# Fitting a nanobody to the strands and helices of a GNAT acetyltransferase

The site on this GNAT acetyltransferase domain-containing protein from Desulfocapsaceae poses a problem of mixed chemistry. Strands bearing leucines and aromatic rings lie beside helices rich in charged and amide side chains, so a binder has to cover greasy surface without stranding the polar groups next door.

Target sequence: MESSVVIRRANPAEHELLTIISFRSKSYWSYPDNYFQVWQKELTITADYIEQNEVFVCEMKQTAIAYYSLVQLAQDLLYSGARLEAGLWLDHMFVLPEFIGQGVGRLLFRHCKNRLSERGVISLNILADPNALGFYQKMGCEKHGLFPSSIPGRTTPRLTYRPSCDSHY

Starting nanobody: QVQLAESGGGLVQPGGSLRLSCSASGGSIIPQILGWYRQAPGKQRELVASILTFLESLTNYADSVKGRFTISRDNVEKRVYLEMNNLKPEDTAVYYCNAFKGTTDYWGQGTQVTVSS

Predicted structure:
């Protein structure tokens, strides 16, 4: 299984493919249709997004099945009364529904951890889909709050991953 | 030299609607926050609405416009919009497009919205 999997930098020309992966992955969780009306624009990935951020694709048998992205904030931002801390953020991590539960998310997160090490990053910030909270906690992330969502009345778990803490289980 | 340009302002009667549009020229940026601010005569510029371009595209609205105004963006056309419904005289102001990236704010020249009978 792992020998047939490659994780590589996304090509900006793949933006429509990544958009498809985003929508299909998010749809796995059986959210109400009106949530997808709100999310449609946020789940649309552009060539410029891929160019200006770190975006990595997971391929199996030369077919893209998952991706994740990292976005850098240069300074703290106060947003909807909550603080978005400066530093590196995991913006997207999506796996095609056919491959959920097969360890692909773990492979992506392992690649992400290696990327943090290469960059000398001491913490990673995450706003997780509530359905993915357990996954991130198993990967060593700590929950320390809730953030507002673009959907009224919904909040998202705020997590941090710190490589130094992970190495001391 | 990124420059922002607003359009869609004008004179409208109370209860009416307008759609503001903002586009960028002179370069390509991917802002982290896109927004609309407004300034009425004799008042400070205030946030109307903003949208993150990442992290589920969270939105933020001034209390005075919640439920009446909607911010959205078009990633393909690289535009940001403000749909303004049920307009009131107190919405009269110059509306400015804003884009934020890194530590830099980019501002448009503004478009006048006047709500009067």
């Amino acid at each position: 299984m792992e020998s047939s999997v490659v994780i590589r930098r996304a090509n900006p020309a793949e933006h429509e493919l990544l958009t498809i992966i985003s929508f299909r992955s998010k749809s796995y969780w059986s959210y109400p249709d009106n949530y997808f009306q709100v999310w449609q624009k946020e789940l649309t990935i552009t060539a410029d997004y891929i160019e200006q951020n770190e975006v990595f694709v997971c391929e199996m048998k030369q077919t893209a099945i998952a991706y994740y992205s990292l976005v850098q904030l240069a300074q703290d931002l106060l947003y909807s009364g909550a603080r978005l801390e400066a530093g590196l953020w995991l913006d997207h991590m999506f796996v095609l529904p056919e491959f959920i539960g097969q360890g692909v998310g773990r492979l992506l997160f392992r690649h992400c951890k290696n990327r943090l090490s290469e960059r000398g990053v001491i913490s990673l910030n995450i706003l997780a889909d509530p359905n993915a909270l357990g996954f991130y906690q198993k990967m060593g992330c700590e929950k320390h709050g809730l953030f507002p969502s673009s959907i009224p009345g919904r909040t998202t778990p705020r997590l941090t991953y710190r490589p130094s803490c992970d190495s001391h289980y | 030299q990124v420059q922002l340009a607003e359009s869609g302002g004008g004179l409208v009667q109370p209860g009416g609607s307008l759609r503001l549009s903002c586009s960028a020229s002179g370069g390509s940026i991917i802002p982290q926050i896109l927004g609309w601010y407004r300034q009425a005569p004799g008042k400070q510029r205030e946030l109307v609405a903003s949208i993150l371009t990442f992290l589920e595209s969270l939105t933020n609205y001034a209390d005075s416009v919640k439920g009446r105004f909607t911010i959205s963006r078009d990633n393909v056309e690289k535009r940001v919009y403000l749909e303004m419904n049920n307009l009131k005289p107190e919405d009269t102001a110059v509306y400015y497009c804003n884009a934020f990236k890194g530590t830099t704010d980019y501002w448009g020249q503004g478009t006048q919205v006047t709500v009067s009978s």

Nothing here is measured in a lab: structures and outcomes alike are computed predictions. Residues are numbered sequentially along each chain, not by an antibody scheme. Each variant is built from and compared with the parent sequence, meaning the best design up to that point.

## CDR2 against the strands

The nanobody's Phe54 to Asn is predicted to be severely damaging. In the parent, the ring rests on the target's Val71 and Leu73, whereas the variant cannot be placed reliably at all. A small polar amide is probably a poor cover for these aliphatic side chains.

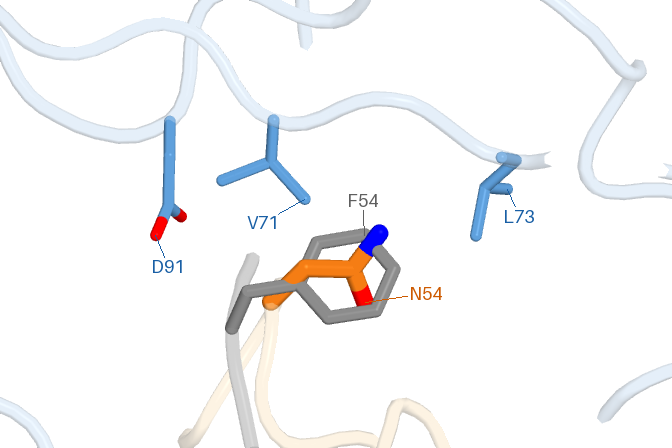
Phe54 to Asn, overlaid on the parent's pose near target Val71, Leu73 and Asp91, with the old side chain gray, the new one orange and the target's residues blue. These views use one predicted model apiece and draw its polar contacts as dashes; the text goes by what most predictions agree on, which may be fewer bonds.

Leu52 to Tyr, also in CDR2, comes out far behind in the prediction. The leucine lies against the target's Tyr79 and Leu84, and its backbone hydrogen-bonds to Tyr79. With tyrosine the binding mode becomes uncertain, perhaps because a rigid ring cannot fit where the branched chain does.

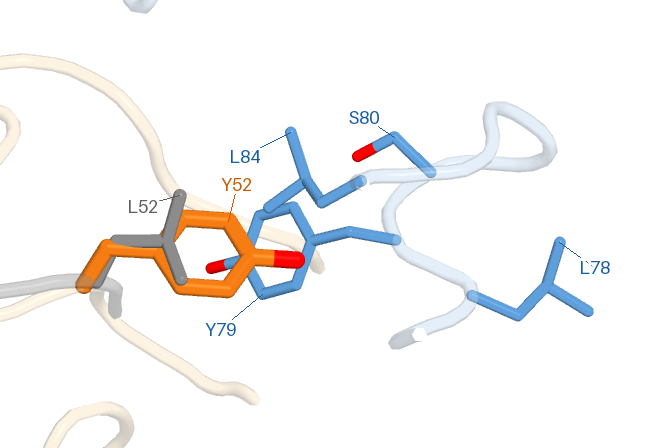
Leu52 to Tyr, overlaid on the parent's pose with target Leu78, Tyr79, Ser80 and Leu84.

Changing Leu52 to Trp brings a large predicted loss too, again without a dependable pose. Tryptophan offers ample nonpolar surface to the target's Tyr79 and Leu84, so I suspect that shape matters here as well as hydrophobicity.

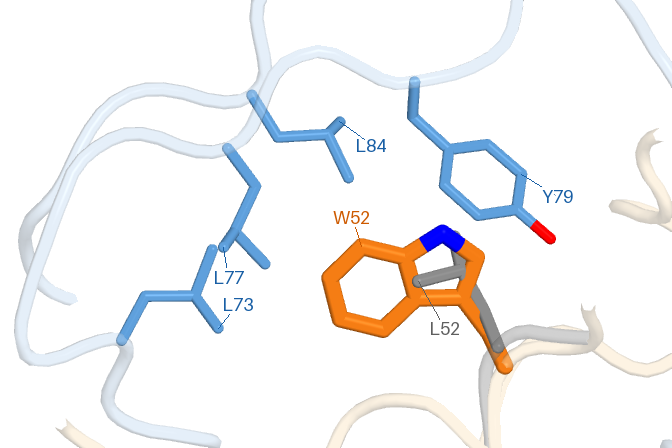
Leu52 to Trp, overlaid on the parent's pose with target Leu73, Leu77, Tyr79 and Leu84.

With Phe54 to Trp, predicted binding is sharply reduced. The side chain stays aromatic, yet no trustworthy arrangement replaces the phenyl ring's fit on the target's Val71 and Leu73. Taken with the asparagine variant, this suggests a spot that is particular about both size and polarity.

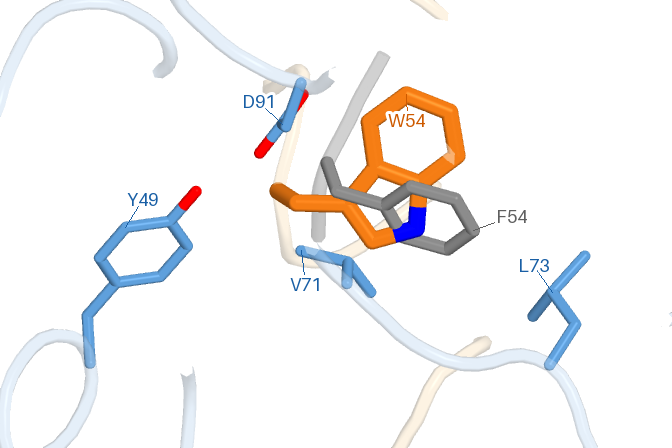
Phe54 to Trp, overlaid on the parent's pose with target Tyr49, Val71, Leu73 and Asp91.

## CDR1 between helix and strand

Ile30 to Phe is predicted to be advantageous, and it becomes part of the parent sequence. Isoleucine touches the target's helical Asp48 and Gln52, with a backbone hydrogen bond to the latter. Phenylalanine keeps all this and also reaches Tyr49, plausibly covering more of the helix. That seems to outweigh losses elsewhere: the nanobody's Gln32 and Phe100 slip off target Leu73 and Leu77, respectively, and its Leu58 gives up a backbone hydrogen bond to target Tyr79.

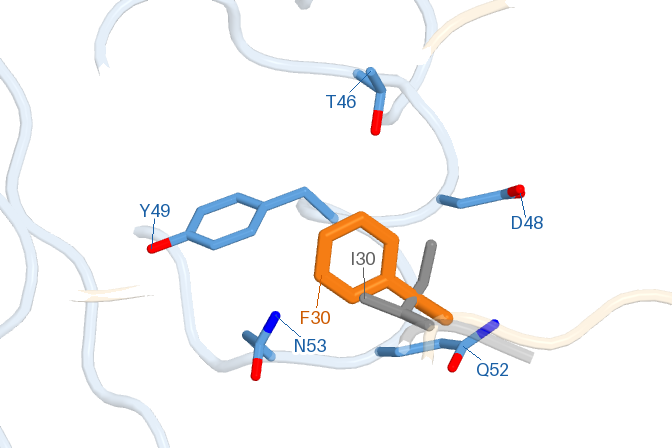
Ile30 to Phe, with target Thr46, Asp48, Tyr49, Gln52 and Asn53.

Ile33 to Tyr comes out behind in the prediction. The isoleucine sits against the target's Leu77, a natural aliphatic pairing, while the tyrosine only grazes it. The larger side chain apparently fits this neighbor less well.

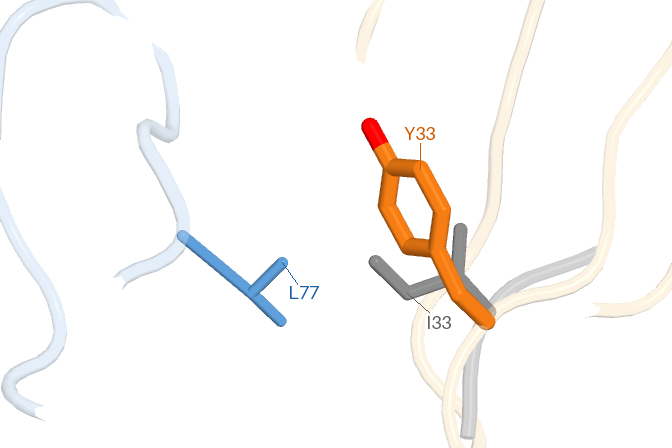
Ile33 to Tyr, beside target Leu77.

## CDR2 and CDR3

Leu52 to Ala together with Gly102 to Thr gives a large predicted loss. In this parent, Leu52 contacts the target's Leu84, and Gly102 in CDR3 hardly meets the target's Ala74. The variant has no well-defined pose. Alanine would remove nonpolar surface and threonine would restrict the backbone, and either could be responsible.

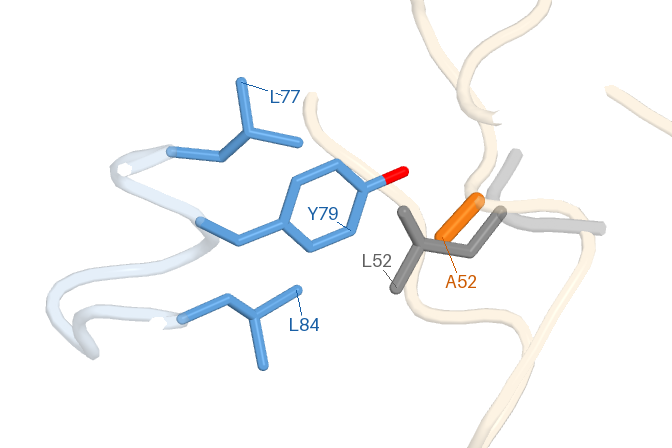
Leu52 to Ala, with target Leu77, Tyr79 and Leu84.

The pair Ser57 to Lys and Gly102 to Arg is predicted to be strongly damaging. Ser57 lies against the target's Glu42, so lysine might look like a salt-bridge partner, but the modelled complex is too uncertain to show one. Arginine also replaces a glycine that only brushes target Ala74, and the two effects cannot be separated.

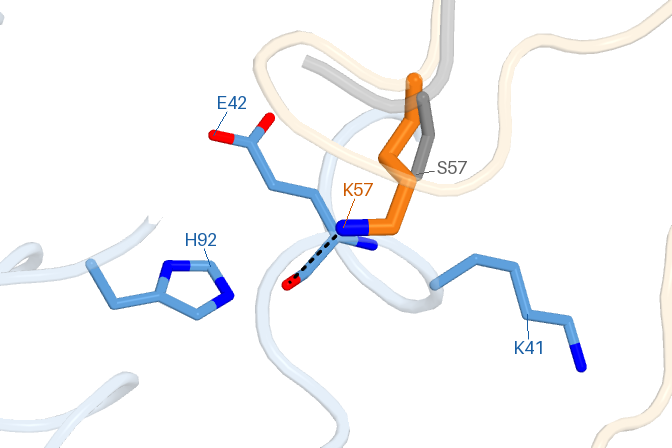
Ser57 to Lys, with target Lys41, Glu42 and His92.

Predicted binding is greatly reduced by Leu58 to Trp combined with Thr59 to Leu. Leu58 nestles among the target's Tyr79, Phe147 and Ser149, while Thr59 skims its Tyr79 and Ser80. No convincing placement emerges for the variant. Crowding by the indole is a reasonable guess, though neither mutation is tested alone.

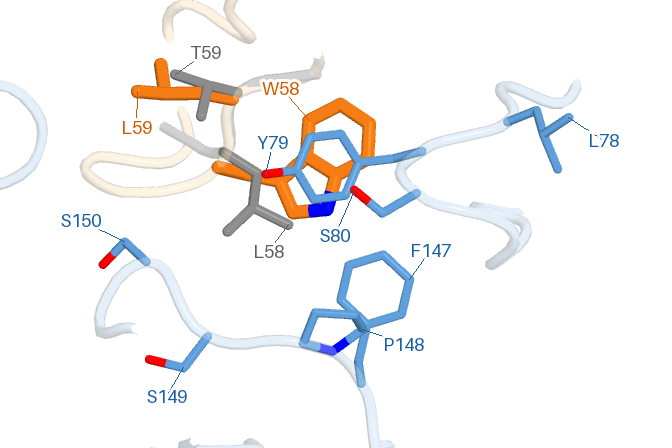
Leu58 to Trp and Thr59 to Leu, overlaid on the parent's pose near target Tyr79, Ser80, Phe147 and Ser149.

Thr59 to Phe with Phe100 to Arg yields a predicted gain, and both are carried forward. Phe59 is as marginal to the target's Tyr79 and Ser80 as the threonine is. In CDR3, a ring leaning on the target's Gln75 gives way to an arginine that hydrogen-bonds to it. A donor suits that amide chemically, but the credit belongs to the pair.

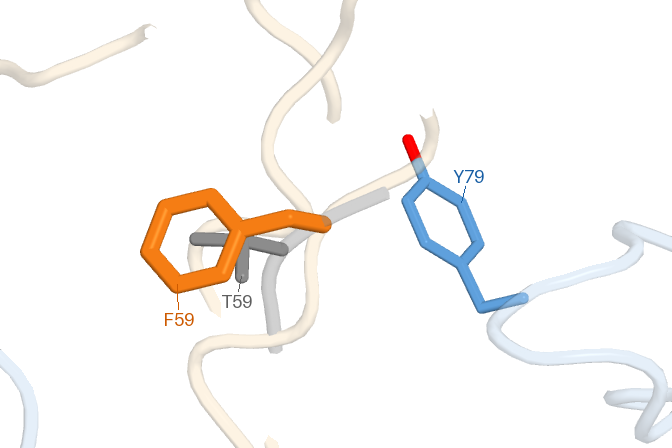
Thr59 to Phe, beside target Tyr79.

## The near end of CDR1

Ser28 to Thr is a predicted loss. Serine hydrogen-bonds to the target's Asp48 and, through its backbone, to Gln52; threonine makes neither bond and scarcely reaches Asp48. Its extra methyl may stop the hydroxyl from lining up. Farther off, the nanobody's Lys101 gains a hydrogen bond to target Gln52, while its Glu56 leaves target Ser149 and rearranges its bonding to Ser150.

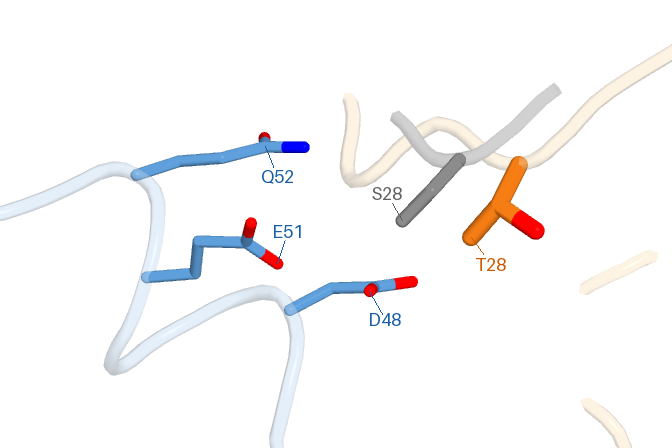
Ser28 to Thr, with target Asp48, Glu51 and Gln52.

Pro31 to Phe comes out ahead in the prediction and joins the parent sequence. Neither residue touches the target consistently, so direct contact does not explain it; removing proline may let the loop settle differently. The nanobody's Phe59 now meets target Ser150, and its Asn75 bonds to the backbone of target Lys41. Meanwhile its Leu52 loses target Leu84, and its Glu56 loses contact with target Ser149 and a bond to the Ser150 backbone.

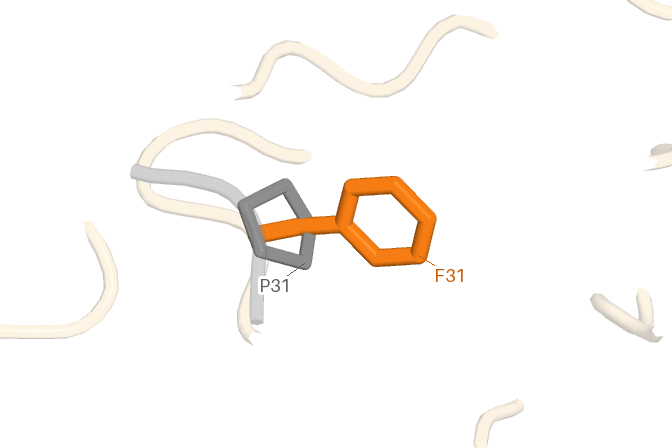
Pro31 to Phe, with no target residue near enough to draw.

## Across the three loops

Phe54 to His plus Thr103 to Ile falls far behind in the prediction. Phe54 by now lies on the target's Val71 and Asp91, and Thr103 is only fleetingly near its Ala74. The variant's position on the target is unresolved. A smaller, more polar ring at 54 would fit the earlier losses there, although the CDR3 mutation may contribute.

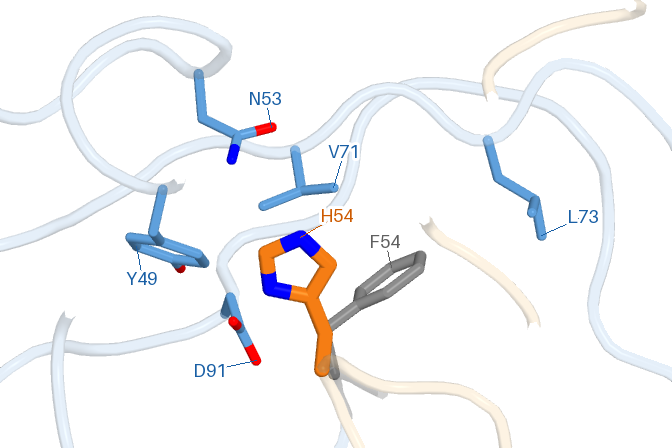
Phe54 to His, overlaid on the parent's pose with target Tyr49, Asn53, Val71, Leu73 and Asp91.

Reverting Phe30 to Ile is predicted to be very damaging. In this background isoleucine reaches the same target residues, Asp48, Tyr49 and Gln52, and keeps the backbone hydrogen bond, so the ring's advantage cannot be simply touching Tyr49. The nanobody does lose hydrogen bonds from Asn60 to the target's Leu78 backbone and from Arg100 to its Gln75. Phenylalanine may help seat the whole interface.

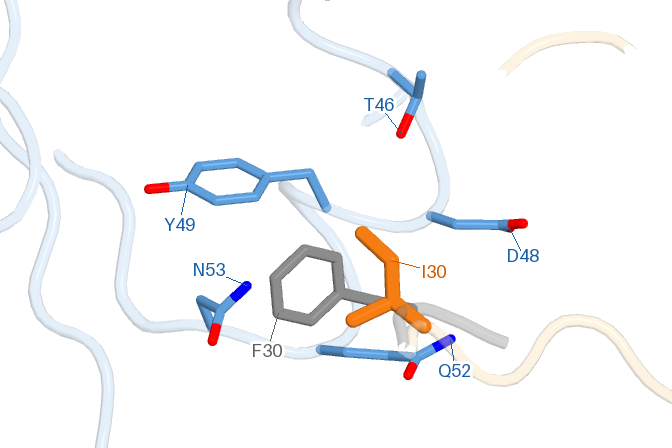
Phe30 to Ile, with target Thr46, Asp48, Tyr49, Gln52 and Asn53.

Ser50 to Gly alongside Ser57 to Lys leaves predicted binding much reduced. Glycine lacks the hydroxyl with which Ser50 bonds to the target's Tyr79. Lys57 lies against target Glu42, which the serine only skirts in this parent, but forms no salt bridge. The nanobody's Arg73 also leaves target Lys41, and its Arg100 loses the bond to target Gln75. Either mutation could drive the loss.

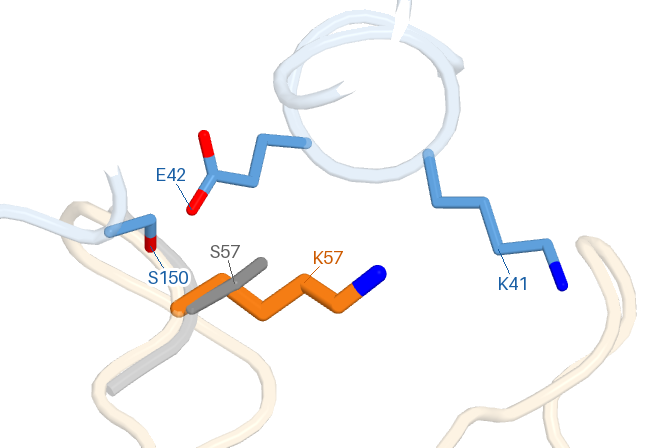
Ser57 to Lys, with target Lys41, Glu42 and Ser150.

## What this target wants

The best design carries Ile30 to Phe, Pro31 to Phe, Thr59 to Phe and Phe100 to Arg. It comes out far ahead of the start in the prediction, with a confidently modelled interface.

Final nanobody: QVQLAESGGGLVQPGGSLRLSCSASGGSIFFQILGWYRQAPGKQRELVASILTFLESLFNYADSVKGRFTISRDNVEKRVYLEMNNLKPEDTAVYYCNARKGTTDYWGQGTQVTVSS

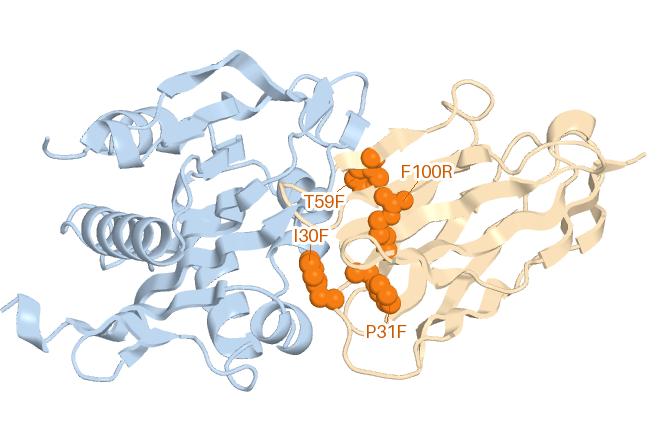
The final complex, with the target pale blue, the nanobody pale orange and the side chains that differ from the start as orange spheres.

Along the strands, the predictions favor nonpolar side chains of closely matched size: Phe54 on target Val71, Leu52 on target Tyr79 and Ile33 on target Leu77. The nanobody's Leu58, against target Tyr79 and Phe147, and its Leu55, against target Leu84, Trp89 and Leu127, extend this surface, though neither is varied alone.

At the helix, they favor Phe30 over target Asp48, Tyr49 and Gln52, with the small Ser28 bonding to Asp48 and Phe31 in place of proline. Phe59 and Arg100 are supported as a pair. The modelled complex also keeps polar links from Ser50 to target Tyr79 and from framework Lys78 to target Asp48.

The predictions argue against larger rings at nanobody positions 33, 52 and 54, a small polar residue at 54, and threonine at 28. Lysine at 57 and replacements for Gly102 appear only in losing pairs, so they call for caution without being individually to blame.